# Designing a minibinder against a Halomonas peptidase C39-like protein

The target is a peptidase C39-like domain-containing protein from Halomonas, possibly just one domain of it.

Target sequence: MNVPYYAQWETPSMIKDFLSKDAAPSQDPNWENSGAPSPEAYEKWSGHICGMACLKMALAYYTGTTFSLFHILNLAIQYGAYKESSGNIAGMIYAPAVNMLQQEFNITSKVLAPIAIDDVQQQWNDSRLFIASVHPSIRQTDTSPPARGGHLVLVTNITSKEITFHNPSGSDPASQINVTLEHHDFNRFFAQRGILLTG

Starting binder, 84 residues: MTEKELIKIVKDILEMLAGGEQISLSPEEAKNPKYQAVVKALQEGAKEVKEKPGVPKYDIVAKHLDVYKKNPKIVEDIFKNLGS

Folding the sequences together gives this model.
């Protein structure tokens, strides 16, 4: 079964403009579909919620139900998977997110940290999804990142040769949906941590 | 940022680290002595949170408060980069 694509912004064709700041997320004509209480709340959070987009895609795959980004985010905040203090936002925090997935959605998952992608492959079957921590420059695969996380993508398949993933902040369809990299190229961006979902 | 706000951010960081989150630094940040000092204090505090659950977290934060107060922007940067 194909995993449905959902970005962290509700109009994926505008992501390029949001990333370059040529448009503000509050100008997204579809912001209300996120479940945000206002365009201001949408703008405040939407750049921080790559993890919520990964969960939206995963939950649609496992349950057939499409939950809004802010429905999942509100639960994530309750569980401590996001924290806000003095105007600073931290998240997605992995262990609380695993607990939230089990308690609210009956989805079993586990934190893998540290982990090599080959070791994720050894656990892989067609029921698995992996939320992978990567450097955000993965949307431009010819870069040399500082080998650091900061962004989450949803890995939908791992073979002996390639890794296929959805990128919630990809700037065009080629960088958003079913992005496929050889292990060597993926590893340049991979922070060797994430959440393995088993369903 | 007030001292009360700083203490709250540090408590949150210590809880997240004790829960298994990891601090990620860029290569430049990792070489900066101010980042090194804050990270060391946070890692020591997180270890104490994990090993001594009966000790109030405020007391654990207080042991390194001078380091955090000298570097509030670094504390904020670390907080914002936890997770993901």

The site spans the target's strands and loops from Lys83 to Ile93, the adjoining helix, and nearby Ser133, Gly150 and Arg193. The binder meets it with helices 1 and 5, a loop and its C-terminal tail.

All structures and binding effects here come from computation, not experiment. Each variant makes replacements in the running best, initially the starting binder.

## Variant 1

Problem: Binder loop residue Glu21 rests against target Ile93 and hydrogen-bonds to the Tyr94 backbone. What follows from changing glutamate 21 to tyrosine?

Solution: The replacement is predicted to be severely damaging. No reliable complex emerges, perhaps because a bulky, neutral ring cannot reproduce the carboxylate's hydrogen bond.

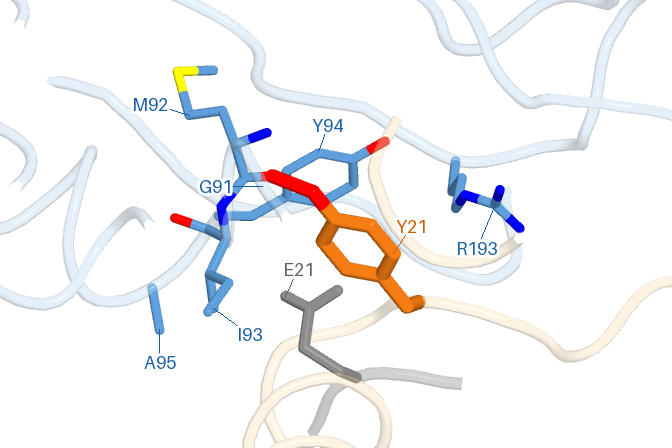
Glutamate 21 to tyrosine near target Ile93, Tyr94 and Ala95, with the old side chain gray, the new orange and target residues blue. In every panel, a dashed line is a polar contact in that particular model; the description keeps to bonds found in a majority of the models.

## Variant 2

Problem: In binder helix 5, Leu82 shares a backbone hydrogen bond with target Gly91. How does leucine 82 to arginine fare?

Solution: It is predicted to weaken binding greatly, leaving the binder's placement uncertain. A backbone contact does not explain this, though leucine may support the binder's own fold.

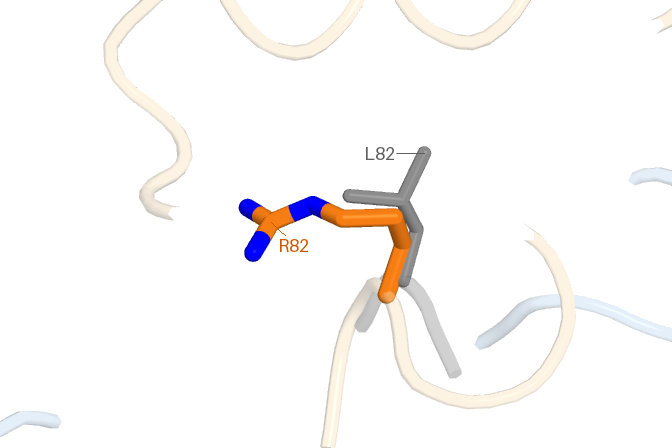
Leucine 82 to arginine, with no target residue close enough to draw.

## Variant 3

Problem: Phe79, in binder helix 5, lies across target residues 83–85 and 88–90. What about phenylalanine 79 to tryptophan?

Solution: Binding is predicted to weaken. The binder cannot be placed dependably, so the larger ring may fit poorly against these strands.

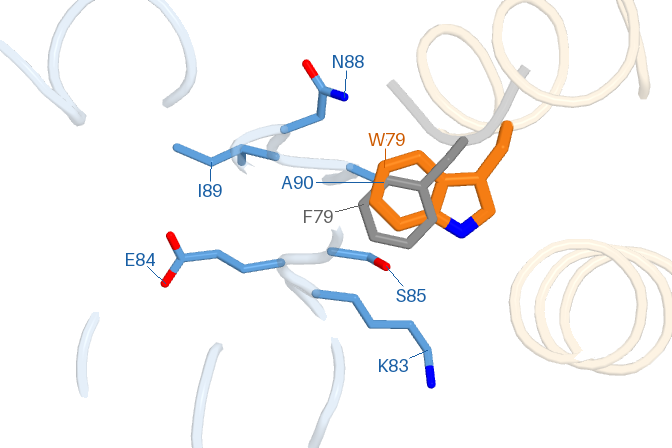
Phenylalanine 79 to tryptophan beside target Lys83, Ser85, Asn88 and Ala90.

## Variant 4

Problem: Binder Lys11, in helix 1, has no lasting target contact, while terminal Ser84 hydrogen-bonds to target Gly91, Met92, Ser133, Gly150 and Arg193. What do lysine 11 to leucine and serine 84 to aspartate do?

Solution: The pair is predicted to be advantageous and enters the running best. Binder Asp84 forms a salt bridge with target Arg193, hydrogen-bonds to Met92, Tyr94, Ser133 and Gly150, and touches Leu152. Binder Leu11 stays uninvolved, while Lys8 gains a hydrogen bond to the target's Glu84 backbone. Charge pairing plausibly helps, although neither replacement is tested alone.

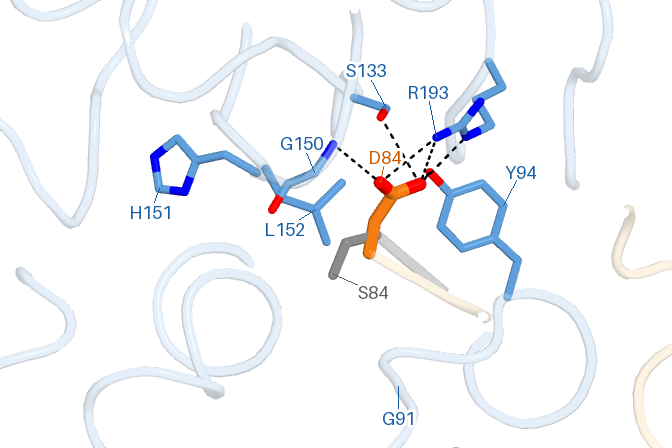
Serine 84 to aspartate among target Tyr94, Ser133, Gly150, Leu152 and Arg193.

## Variant 5

Problem: Binder Phe79 covers the target strands, and Leu82 bonds to the target's Gly91 backbone. What happens with phenylalanine 79 to leucine plus leucine 82 to phenylalanine?

Solution: The swap is predicted to be damaging. Phe82 keeps the backbone bond, but Leu79 reaches only target Ala90, and binder Glu21 loses its hydrogen bond. Reduced strand coverage is a likely contributor.

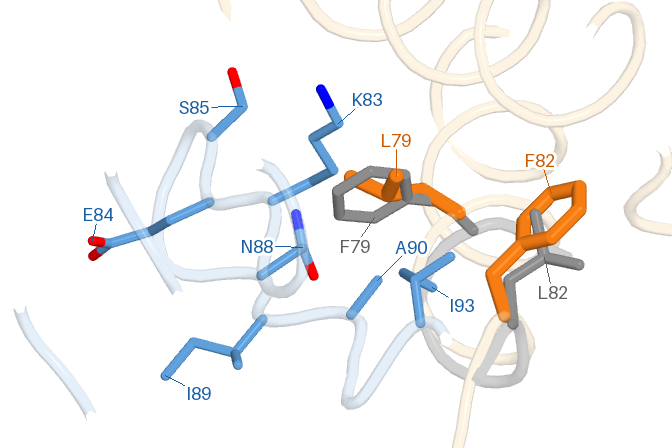
Phenylalanine 79 to leucine and leucine 82 to phenylalanine near target Lys83, Ala90 and Ile93.

## Variant 6

Problem: Binder Phe79 and its helix neighbor Lys80 both touch target Asn88. How does phenylalanine 79 to tryptophan fare alongside lysine 80 to glutamate?

Solution: Together they are predicted to weaken binding sharply. No credible bound arrangement appears, as with tryptophan alone, and the charge reversal may add to the harm.

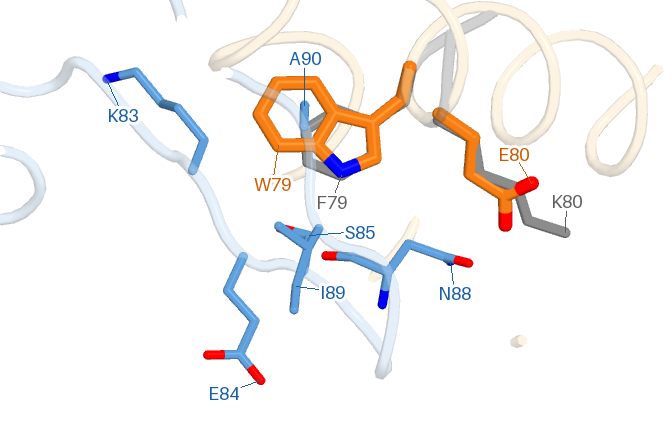
Phenylalanine 79 to tryptophan and lysine 80 to glutamate, overlaid on the earlier pose near target Asn88 and Ala90.

## Variant 7

Problem: Binder Ile9, in helix 1, touches target Ser85, as does Phe79. What comes of isoleucine 9 to valine with phenylalanine 79 to tyrosine?

Solution: This variant is predicted to be highly damaging. Val9 only grazes target Ser85 and Ser86, Tyr79 loses target Lys83 and Glu84, and binder Lys8 loses its hydrogen bond. The shorter chain and added hydroxyl may both loosen packing.

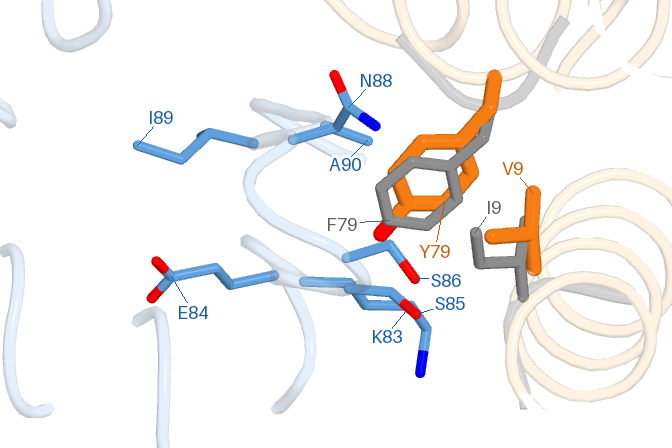
Isoleucine 9 to valine and phenylalanine 79 to tyrosine near target Ser85, Asn88 and Ala90.

## Variant 8

Problem: Met16, in binder helix 1, contacts target Lys83, Ala90 and Ile93, while binder Lys80 meets target Asn88. What about methionine 16 to tyrosine and lysine 80 to asparagine?

Solution: Binding is predicted to weaken greatly. Asn80 adds a hydrogen bond to target Asn88, but Tyr16 retains only Ile93. A rigid ring may follow this surface less well than flexible methionine, though the two effects are not separated.

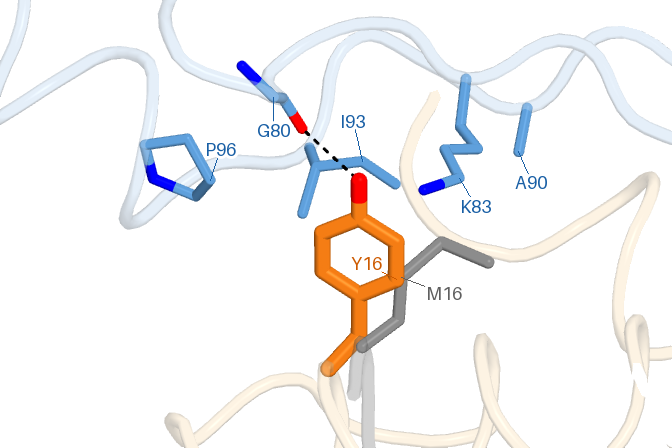
Methionine 16 to tyrosine near target Lys83, Ala90 and Ile93.

## Variant 9

Problem: Binder Phe79 spans the target strands bearing Lys83 and Ala90. What does phenylalanine 79 to valine do?

Solution: It is predicted to be very damaging. No trustworthy complex results, probably because valine is too short to bridge the strands and is less suited to a helix.

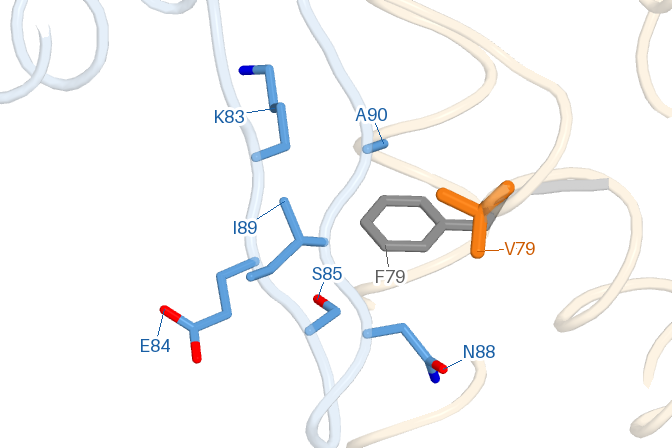
Phenylalanine 79 to valine, overlaid on the earlier pose near target Lys83, Asn88 and Ala90.

## Variant 10

Problem: Binder Lys8 (helix 1) hydrogen-bonds to the target's Glu84 backbone, and binder Glu76 (helix 5) to target Asn88. What follows from lysine 8 to threonine and glutamate 76 to lysine?

Solution: The pair is predicted to weaken binding. Thr8 just brushes target Ser85, and Lys76 leans on target Asn88. Losing both hydrogen bonds is a plausible cause.

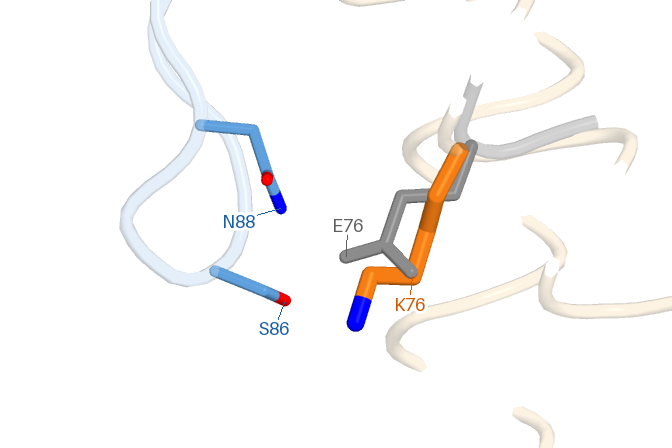
Glutamate 76 to lysine beside target Ser86 and Asn88.

## Variant 11

Problem: Binder Glu21 engages target Ile93 and the Tyr94 backbone. How does glutamate 21 to glutamine fare?

Solution: The replacement is predicted to be damaging. Both contacts persist and binder Ser24 gains a hydrogen bond to target Arg193, but binder Leu82 loses its bond to target Gly91. The negative charge may help position the binder.

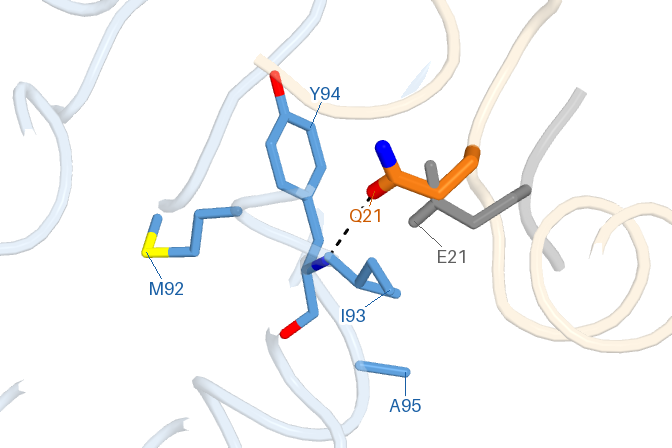
Glutamate 21 to glutamine beside target Ile93 and Tyr94.

## Variant 12

Problem: Binder Glu76 hydrogen-bonds to target Asn88. What is the effect of glutamate 76 to tyrosine?

Solution: Binding is predicted to weaken. Tyr76 touches and hydrogen-bonds to both target Ser86 and Asn88, so the contacts leave this result unexplained.

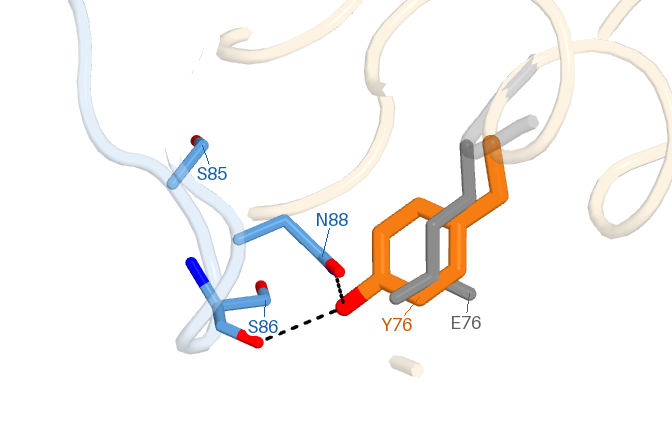
Glutamate 76 to tyrosine near target Ser85, Ser86 and Asn88.

## Variant 13

Problem: Binder loop residue Ser24 skims target Arg193, and Glu76 bonds to target Asn88. What happens with serine 24 to asparagine and glutamate 76 to tryptophan?

Solution: This variant is predicted to strengthen binding and becomes the running best. Asn24 makes no persistent contact, while Trp76 covers target residues 83–85 and 88–90, and the binder shifts. Its Met1 and Glu5 gain hydrogen bonds to target Ser86 and Ser85, its Lys8 loses one, and its Asp12 takes over from Glu15 in a salt bridge with target Lys83. The broad indole ring may favor this arrangement, though it is not tested alone.

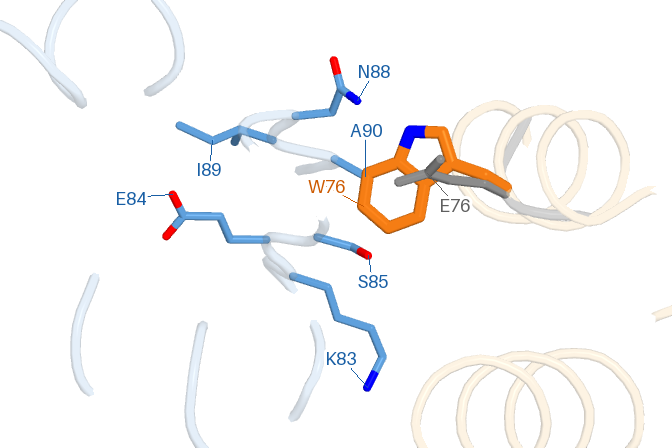
Glutamate 76 to tryptophan near target Lys83, Asn88 and Ala90, with the old binder overlaid on the new pose.

## Variant 14

Problem: Binder Met16 now touches target Ile93, Ala95 and Pro96. What about methionine 16 to phenylalanine?

Solution: It is predicted to be damaging. Phe16 keeps those partners, but binder Glu21 loses contact with target Ala95. The ring may be too bulky, though the contacts offer little explanation.

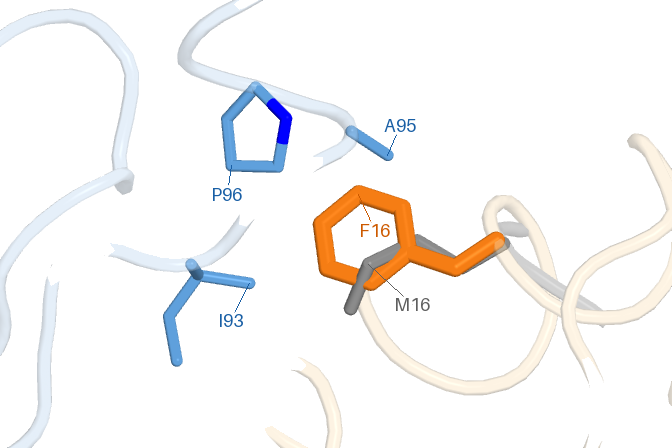
Methionine 16 to phenylalanine beside target Ile93, Ala95 and Pro96.

## Variant 15

Problem: With binder Met16 on that same nonpolar target patch, how does methionine 16 to isoleucine fare?

Solution: The replacement is predicted to be advantageous and joins the running best. Ile16 touches just target Ala95 and Pro96, and binder Glu21 again loses Ala95. Contacts alone do not explain the gain, but a compact, branched chain may fit more snugly and give up less flexibility.

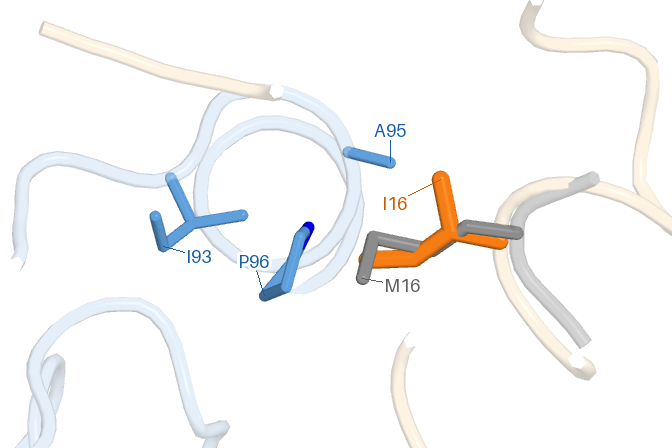
Methionine 16 to isoleucine beside target Ile93, Ala95 and Pro96.

## Variant 16

Problem: In binder helix 1, Asp12 forms a salt bridge with target Lys83, and Ile16 meets target Ala95 and Pro96. What do aspartate 12 to glutamate and isoleucine 16 to leucine do?

Solution: They are predicted to weaken binding greatly. The bridge survives, but Leu16 only grazes its patch, and binder Asp84 loses contact with target Tyr94. Side-chain length and branching seem to matter even when chemistry is conserved, and either replacement could be responsible.

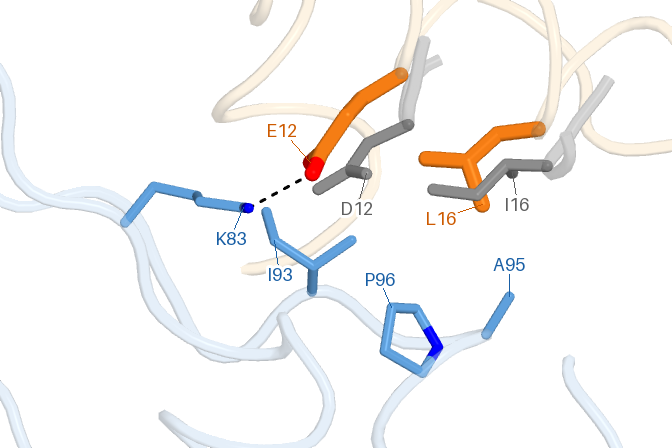
Aspartate 12 to glutamate and isoleucine 16 to leucine near target Lys83, Ala95 and Pro96.

## Variant 17

Problem: Binder Glu5, in helix 1, hydrogen-bonds to target Ser85, and Glu21 now rests on target Val111. What follows from glutamate 5 to asparagine and glutamate 21 to methionine?

Solution: The combination is predicted to be damaging. Met21 keeps its contact, and the backbones of binder Asn81 and Gly83 gain hydrogen bonds to target Arg193, but Asn5 loses target Ser85. Shorter reach or the loss of negative charge may be the cause.

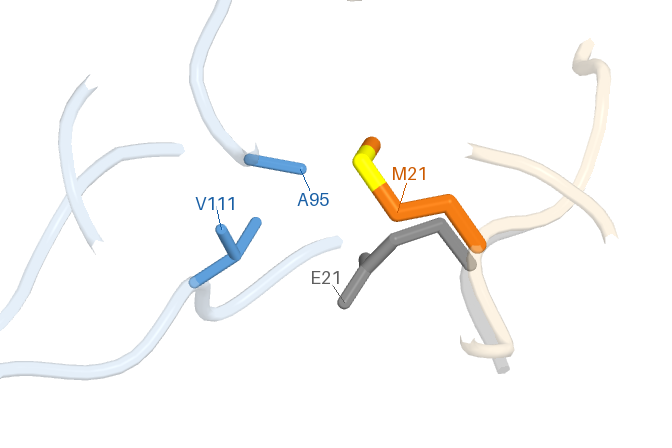
Glutamate 21 to methionine near target Ala95 and Val111.

## What the target wants

Variant 15 is the overall best and is predicted to bind far better than the start. It carries lysine 11 to leucine, methionine 16 to isoleucine, serine 24 to asparagine, glutamate 76 to tryptophan and serine 84 to aspartate.

Final binder: MTEKELIKIVLDILEILAGGEQINLSPEEAKNPKYQAVVKALQEGAKEVKEKPGVPKYDIVAKHLDVYKKNPKIVWDIFKNLGD

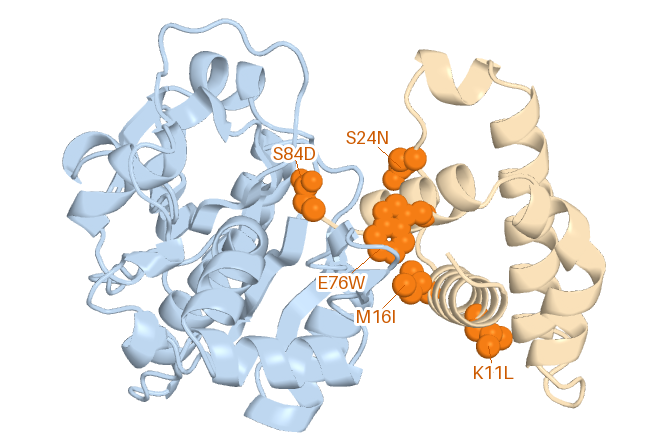
The final complex, with the target pale blue, the binder pale orange and side chains that differ from the start as orange spheres.

The predictions favor a binder that covers the target strands around Lys83 and Ala90 with Trp76 and Phe79, and sets compact Ile16 against target Ala95 and Pro96. They also favor well-placed acids: Asp84 by target Arg193, Asp12 by target Lys83, Glu5 by target Ser85, and Glu21 retained in the loop. Support for positions 5, 12 and 84, and for Trp76, comes only from paired replacements.

The predictions disfavor aromatic rings at binder position 16, neutral residues at 21, tyrosine at 76, arginine in place of Leu82, and every tested alternative to Phe79, all tried before the binder shifted. Overall, they favor side chains of fitting shape and charge over simply adding contacts.